Mutating a minibinder against a Bacteroidota toxin

Target, a toxin from Bacteroidota: MTKEEVELFLQEFRAKISANIGGVGIIIKRERTANLQTMLDLELTNVTVREHLKNLSYKDYYKGPAKDSNGGADLWEFGKKIKNKEIYIKITLGSFGKPVICISFHYPVRPIKYPLK

Starting binder: MMITIKLKEEVKSKKEKEKLARAVGKAYLKALGFDVDPRGVFEDEDGGILAPYLDNGKIYYIAVYKNEIVIRTYESPRLR

Predicted complex (target, then binder):
Amino acid sequence: MTKEEVELFLQEFRAKISANIGGVGIIIKRERTANLQTMLDLELTNVTVREHLKNLSYKDYYKGPAKDSNGGADLWEFGKKIKNKEIYIKITLGSFGKPVICISFHYPVRPIKYPLK
Amino acid sequence: MMITIKLKEEVKSKKEKEKLARAVGKAYLKALGFDVDPRGVFEDEDGGILAPYLDNGKIYYIAVYKNEIVIRTYESPRLR
């Protein structure tokens, strides 16, 4: 992936959030219990996580796009230092007319690489 | 801390990965003196299964992929 391709994705991602597409703009996946653990550990709310995700840059890019095995929109993976901790982030644009989805927001299992940094 | 255990045979099914994640996590935490269950188990979209554990200010991720098991530990002074 080039810098320009990642920036186009992030541009659309931020646009859907800011426009509150689907009513809320973004859903953070609650079924992924590591997400809630990480948010509690770092004292983050849905609002603060939303702002961190809007501030993703191409330098935070790790992997993607990849096909979602569950048939959803393509998956994109990032890493970002938040409150001095590296956080693994997996996001997708979601369906047309529906919010974007933050699928993963937790500490990394495997090391994150930053090919555009 | 990160421990990677390479597997000689692939773990192919989601059910087998979940079962292994729970078994390994339980055994690992019990060896450290803790008798705890995971805070849920979920499949990552790239086929990995993750079982997060929390005990005594530490977070343990037990992750099972088709060819390896990863144990990752983080300090969590907030979640005691």

All structures and binding effects described here are inferred by computation, and none has been measured.

1. How does the D44→E/Y65→V/R72→S variant bind the target compared with the starting design? Prediction: It binds more weakly. Binder D44 forms salt bridges with target R32 and K90, whereas the longer E44 finds no lasting partner. Binder V65 keeps the tyrosine's contact with target R110 but loses V109, while binder S72 preserves the arginine's hydrogen bond to the V109 backbone. Binder E43 picks up a salt bridge to target R32, but binder R39 and F42 lose their contacts. No single mutation can be blamed, and the starting design remains the best design so far.

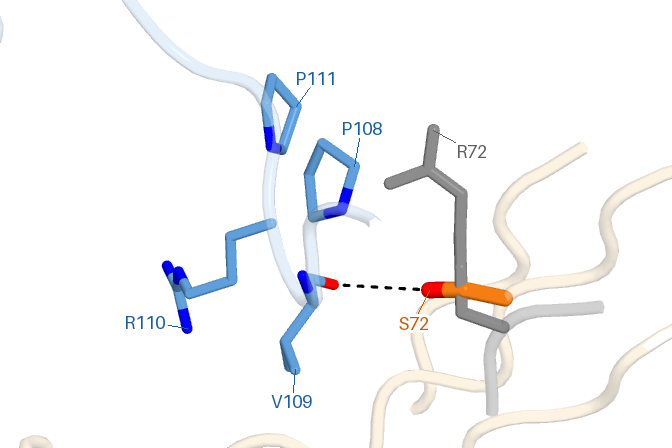
R72→S beside target P108, V109, R110 and P111, with the old side chain in gray, the new one in orange and target residues in blue. Throughout, dashed lines are the polar contacts of just the one model drawn; only those that persist from model to model count as bonds in the text.

2. If the best design so far acquires L54→N, which direction would binding move? Prediction: Probably nowhere; it stays about flat. Binder L54, in the third strand, only grazes target Q37. Asparagine's amide makes a hydrogen bond to that glutamine, and the backbone of binder Y53 also bonds to it. These bonds may merely replace ones that the same groups would make with water. The mutation is not kept.

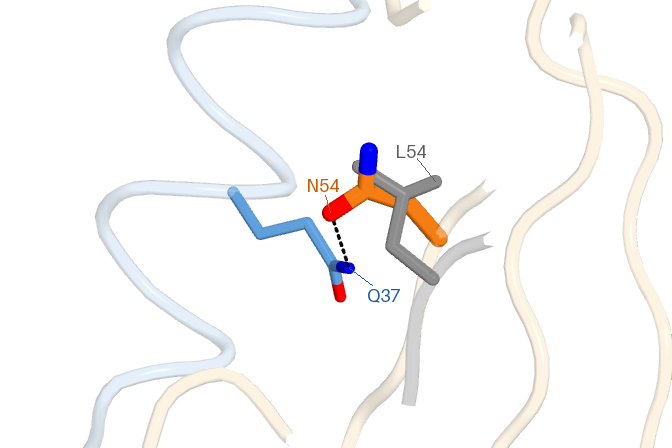
L54→N beside target Q37.

3. Is the R72→Y variant likely to gain or lose affinity for the target? Prediction: Likely to lose a great deal. Binder R72 reaches from the fifth strand to hydrogen-bond with the backbone of target V109. With tyrosine there, the binder cannot be placed reliably on the target, so its new contacts are unknown. A rigid ring may be unable to bring its hydroxyl to the spot that the flexible arginine reaches. R72 stays.

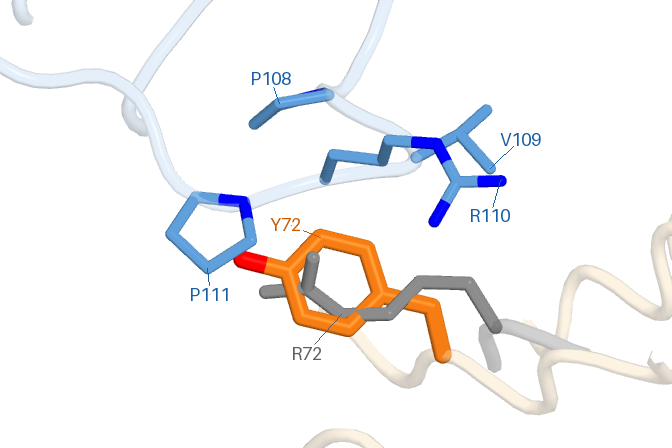
R72→Y with target P108, V109, R110 and P111.

4. How does the E45→W/Y61→F/R72→V variant compare with the best design so far? Prediction: It binds far more weakly. Binder E45 forms salt bridges with target R32 and K90 and rests against L75. Binder Y61 and R72 hydrogen-bond to the target backbone at Y107 and V109, respectively. The replacements remove the charge and polar groups behind these bonds, but no dependable bound arrangement emerges, and their effects cannot be separated. None is carried forward.

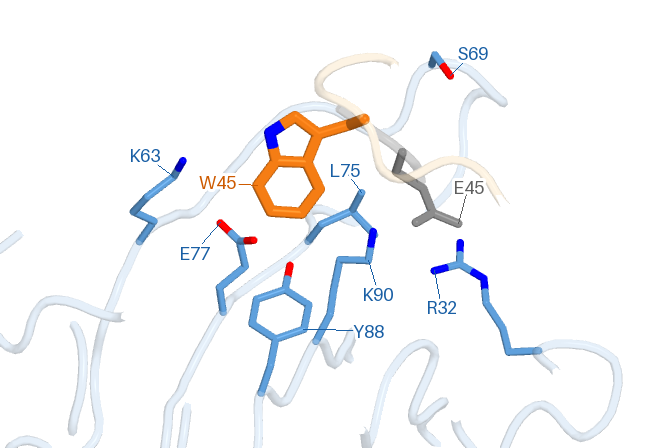
E45→W among target residues including R32, L75 and K90.

5. Were the best design so far to acquire R72→L, which way would binding move? Prediction: Sharply downward, most likely. Leucine lies against target V109 but has no side-chain donor to replace arginine's hydrogen bond to its backbone. Binder M2, V70 and Y74 also lose their packing with target P111, V109 and P108, respectively. Hydrophobic contact seems a poor substitute for a bond that may align this whole stretch, and the candidate is dropped.

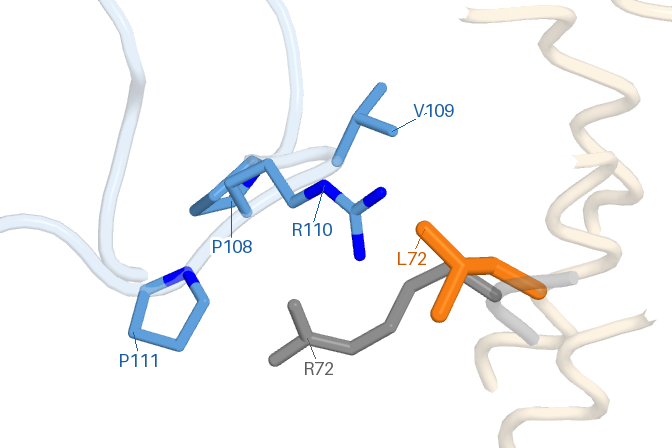
R72→L next to target P108, V109, R110 and P111.

6. Should the D44→N variant gain or lose affinity? Prediction: It is likely to lose affinity. Binder D44, in the second strand, pairs with the positive target residues R32 and K90. Asparagine has nearly the same shape but no charge, and it holds no stable contact. The salt bridge from binder E45 to target K90 also disappears, as does the backbone hydrogen bond between binder R39 and target T33. Charge appears to matter, although the unpaired glutamate in candidate 1 suggests that length does too. D44 is retained.

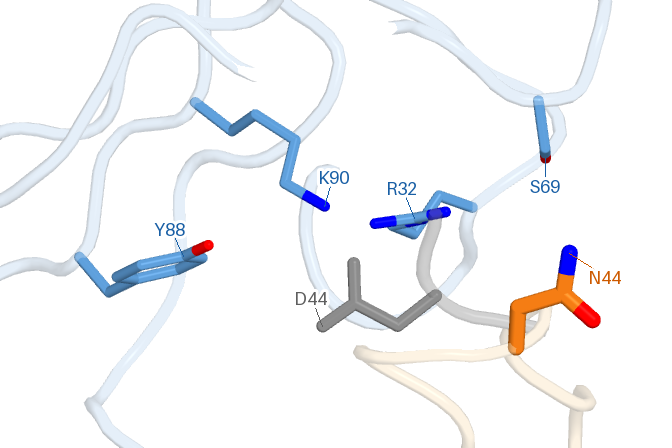
D44→N with target R32, S69, Y88 and K90.

7. How does the R72→E variant bind relative to the best design so far? Prediction: It binds much more weakly. Arginine can donate a hydrogen bond to the backbone of target V109, whereas a charged glutamate can only accept one and would be a poor neighbor for a carbonyl oxygen. This explanation is an inference, since the modelled complex is too uncertain to show new contacts. The mutation is discarded.

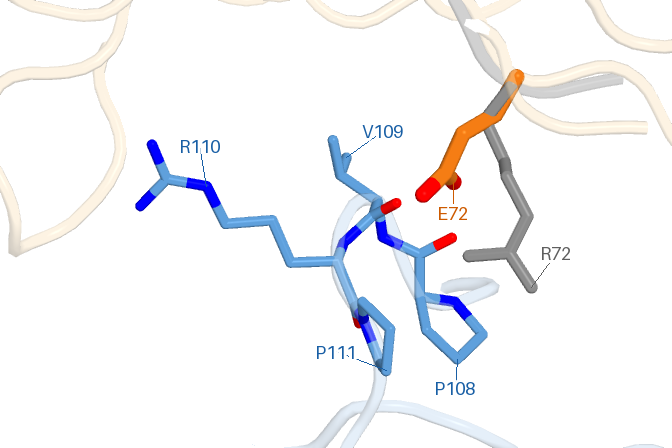
R72→E, laid onto the earlier design's pose, beside target P108, V109, R110 and P111.

8. If the best design so far takes on Y61→F/E68→L/R78→H, where would binding go? Prediction: Far downward, most likely. Phenylalanine lacks the hydroxyl with which binder Y61 bonds to the backbone of target Y107. Leucine cannot reproduce the salt bridge from binder E68 to target R110, and a mostly neutral histidine is unlikely to replace that from binder R78 to target E43. The variant has no trustworthy placement, so the costliest change is unknown. All are left behind.

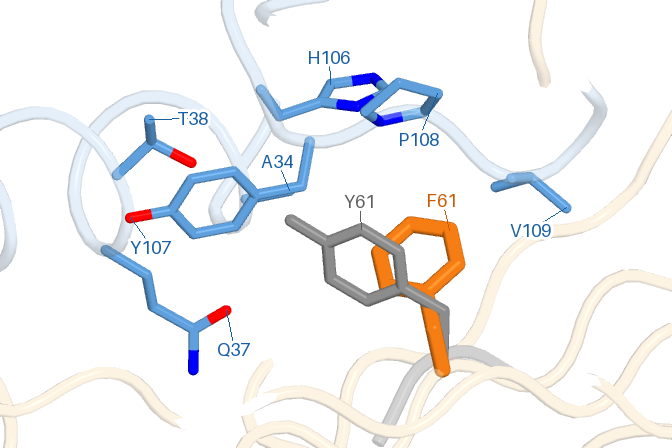
Y61→F, laid onto the earlier design's pose, with target residues including A34, Y107 and V109.

9. Is affinity likely to rise or fall with Y61→S? Prediction: Likely to fall steeply. Binder Y61, in the fourth strand, sits against target A34, Y107 and V109 while hydrogen-bonding to the Y107 backbone. Serine keeps a hydroxyl but is probably too short to reach that backbone or fill the ring's space. No clear binding mode is found, and tyrosine stays.

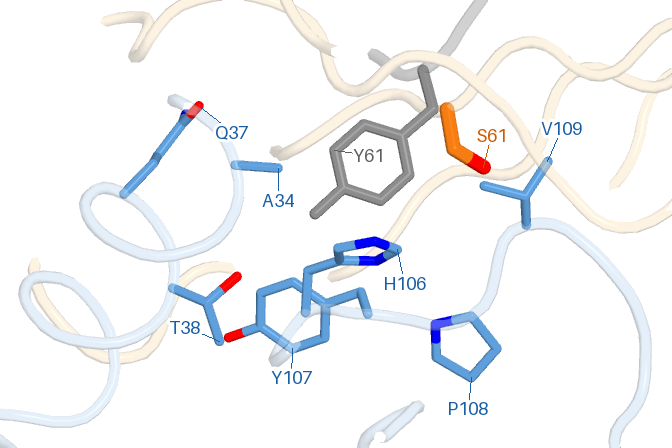
Y61→S amid target residues including A34, Y107 and V109.

10. How does the E45→H/Y61→W/L79→I variant bind compared with the best design so far? Prediction: It binds far more weakly. Histidine removes the negative charge that binder E45 offers to target R32 and K90. Tryptophan is bulkier than binder Y61 and lacks its hydroxyl, while isoleucine reshapes the binder loop residue that leans on target D41. Any of these could contribute, and there is no reliable complex to tell them apart. The set is not adopted.

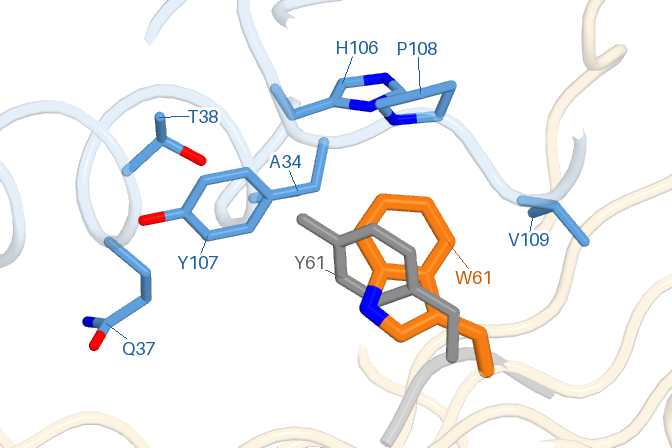
Y61→W near target residues including A34, H106, Y107 and V109.

11. Suppose the best design so far acquires Y74→S/E75→K/R78→K: which direction would binding move? Prediction: Strongly downward, most likely. Binder Y74 lies against target Y107 and P108 and hydrogen-bonds to the P108 backbone. Binder E75 only brushes target D41 and K85, while binder R78 touches target D41 and forms a salt bridge with E43. The variant's contacts cannot be established. Losing the ring is a plausible cause, but this candidate does not isolate it. Nothing is carried forward.

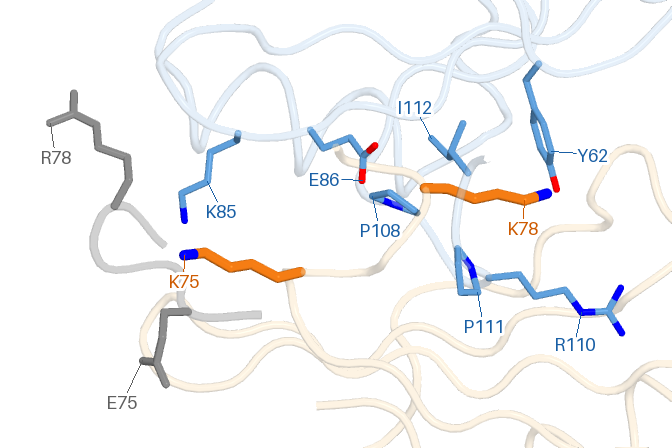
R78→K and E75→K, laid onto the earlier design's pose, with target residues including K85, E86, P108 and R110.

12. Is the Y74→A variant likely to gain or lose affinity? Prediction: Likely to lose it by a wide margin. Alanine removes both the fifth-strand ring that covers target Y107 and P108 and the hydroxyl that bonds to the P108 backbone, and the binder no longer settles convincingly on the target. This single change suggests that losing the tyrosine could be enough to explain candidate 11. Y74 is kept.

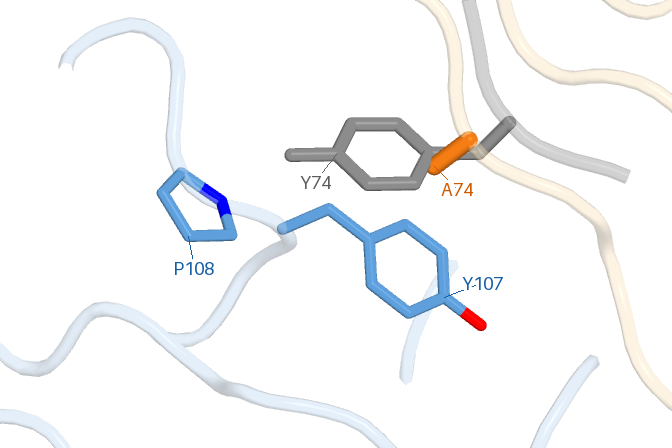
Y74→A beside target Y107 and P108.

13. How does the P52→N variant bind compared with the best design so far? Prediction: It binds more tightly. Binder P52, in the third strand, makes only glancing contact with T33, A34 and Q37 on a target helix. Asparagine hydrogen-bonds to T33, Q37 and the backbone of A34, and also fits against A34. Its amide can both donate and accept, which probably suits this polar patch well enough to outweigh the lost backbone bond between binder R39 and target T33. This becomes the best design so far.

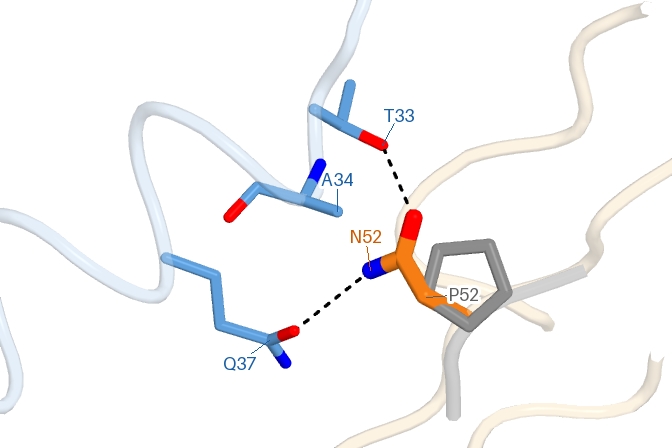
P52→N with target T33, A34 and Q37.

14. If the best design so far, now carrying N52, acquires Y61→M, which way would binding move? Prediction: Downward, most likely. Methionine still packs with target Y107 and V109 and adds H106, but it gives up A34 and the hydrogen bond to the Y107 backbone. Binder N52 also loses its bond to target T33. A flexible hydrophobic chain seems to do only part of tyrosine's job, so Y61 remains.

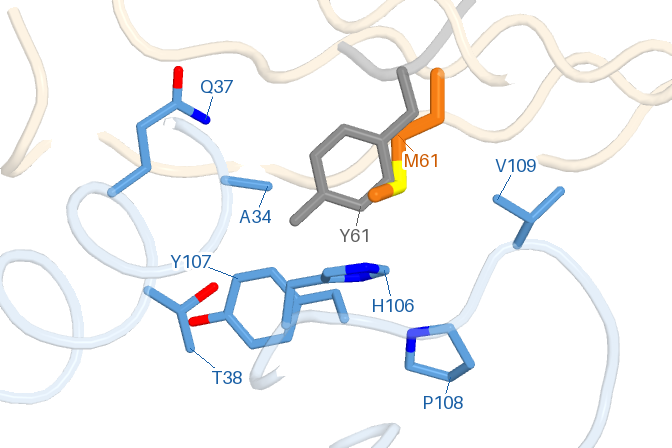
Y61→M among target residues including A34, H106, Y107 and V109.

15. Should the R39→W variant gain or lose affinity? Prediction: It is likely to gain affinity. In the best design so far, binder R39 on the second strand scarcely reaches target T33 and Q37. Tryptophan lies against Q37 and L40 of the target helix, where its broad ring plausibly buries nonpolar surface. Binder N52 gains packing with target T33 and Q37 and a bond to the T33 backbone, although binder Y61 loses contact with target V109. W39 is carried forward with N52.

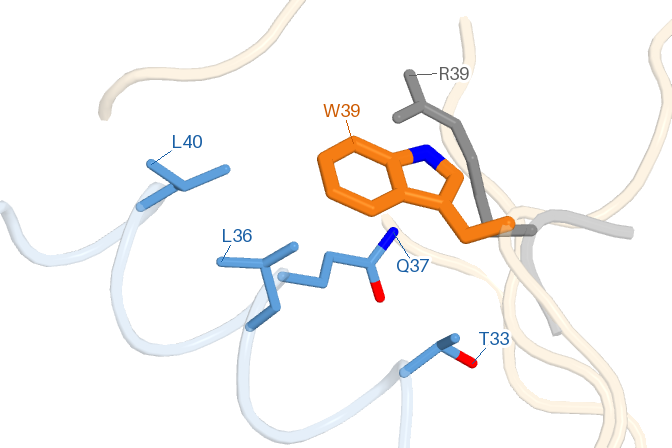
R39→W beside target T33, L36, Q37 and L40.

16. How does the F34→V/F42→E/G47→D variant bind compared with the best design so far? Prediction: It binds more tightly. Binder F42, in the second strand, rests on target R32 and A34. Glutamate keeps the R32 contact and trades A34 for T33, hydrogen-bonding to its side chain and backbone. Binder D47 bonds to target S69, where glycine had no stable contact, and binder loop position 34 has no lasting partner before or after. Binder E43 gains a hydrogen bond to target N70, and binder E45 meets target K63. Binder D44 exchanges its salt bridges for a backbone hydrogen bond with target K90, while binder N52 loses its bond to the target T33 backbone. The added acids may suit this polar, positively charged region, but no mutation can be credited alone. All three are kept.

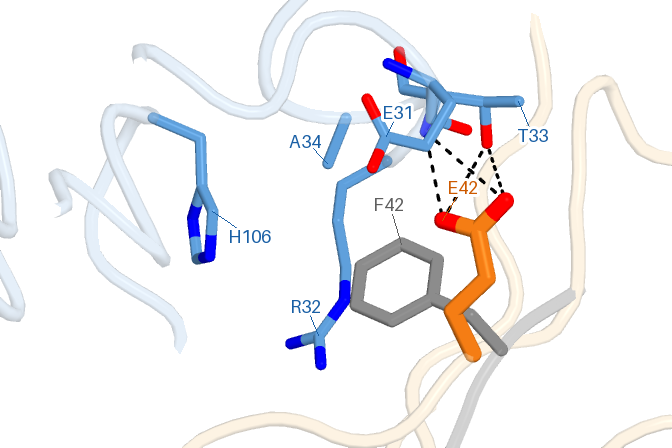
F42→E with target E31, R32, T33, A34 and H106.

The best design overall carries F34→V/R39→W/F42→E/G47→D/P52→N. It is predicted to bind far better than the starting design, and its interface is modelled with confidence.

Its sequence: MMITIKLKEEVKSKKEKEKLARAVGKAYLKALGVDVDPWGVEEDEDDGILANYLDNGKIYYIAVYKNEIVIRTYESPRLR

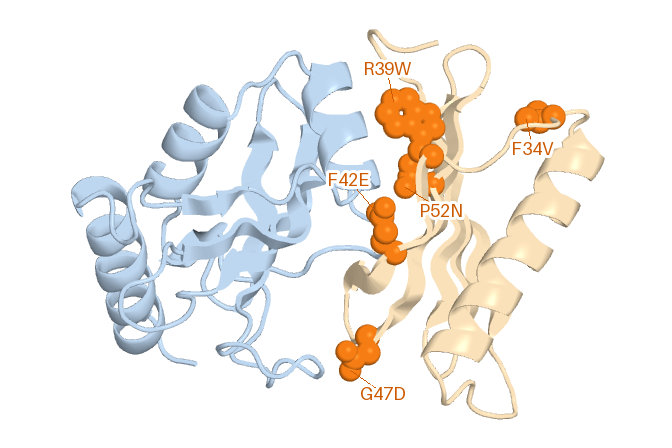
The whole final complex, with the target in pale blue, the binder in pale orange and side chains that differ from the start as orange spheres.

What does this target want from a binder? Along target Y107 to R110, the predictions favor packing combined with hydrogen bonds to the backbone. Tyrosines at binder positions 61 and 74 supply both. Position 72 appears to need a well-placed donor: arginine fares best, and serine keeps the bond in a multiple mutant predicted to bind more weakly. Around them, binder L50, Y65 and V70 cover target V109, and binder E68 pairs with target R110.

At the target helix spanning T33 to L40, the predictions favor a small amide at binder position 52 and a large aromatic at 39, each supported by a single mutation. An amide at 54 brings no evident benefit.

Near target R32, K63 and K90, they favor an acidic binder surface that retains D44 and E45, with E42 and D47 supported only as part of a group. Partners here can shift: in the final model, binder D44 hydrogen-bonds to target S104 and H106, while binder E45 and D46 form salt bridges with target K63 and R110 despite lying near the like-charged E77.

The predictions argue against shrinking binder Y61 or Y74, swapping Y61 for a purely hydrophobic chain, neutralizing D44, or placing a hydrophobic, aromatic or acidic side chain at position 72.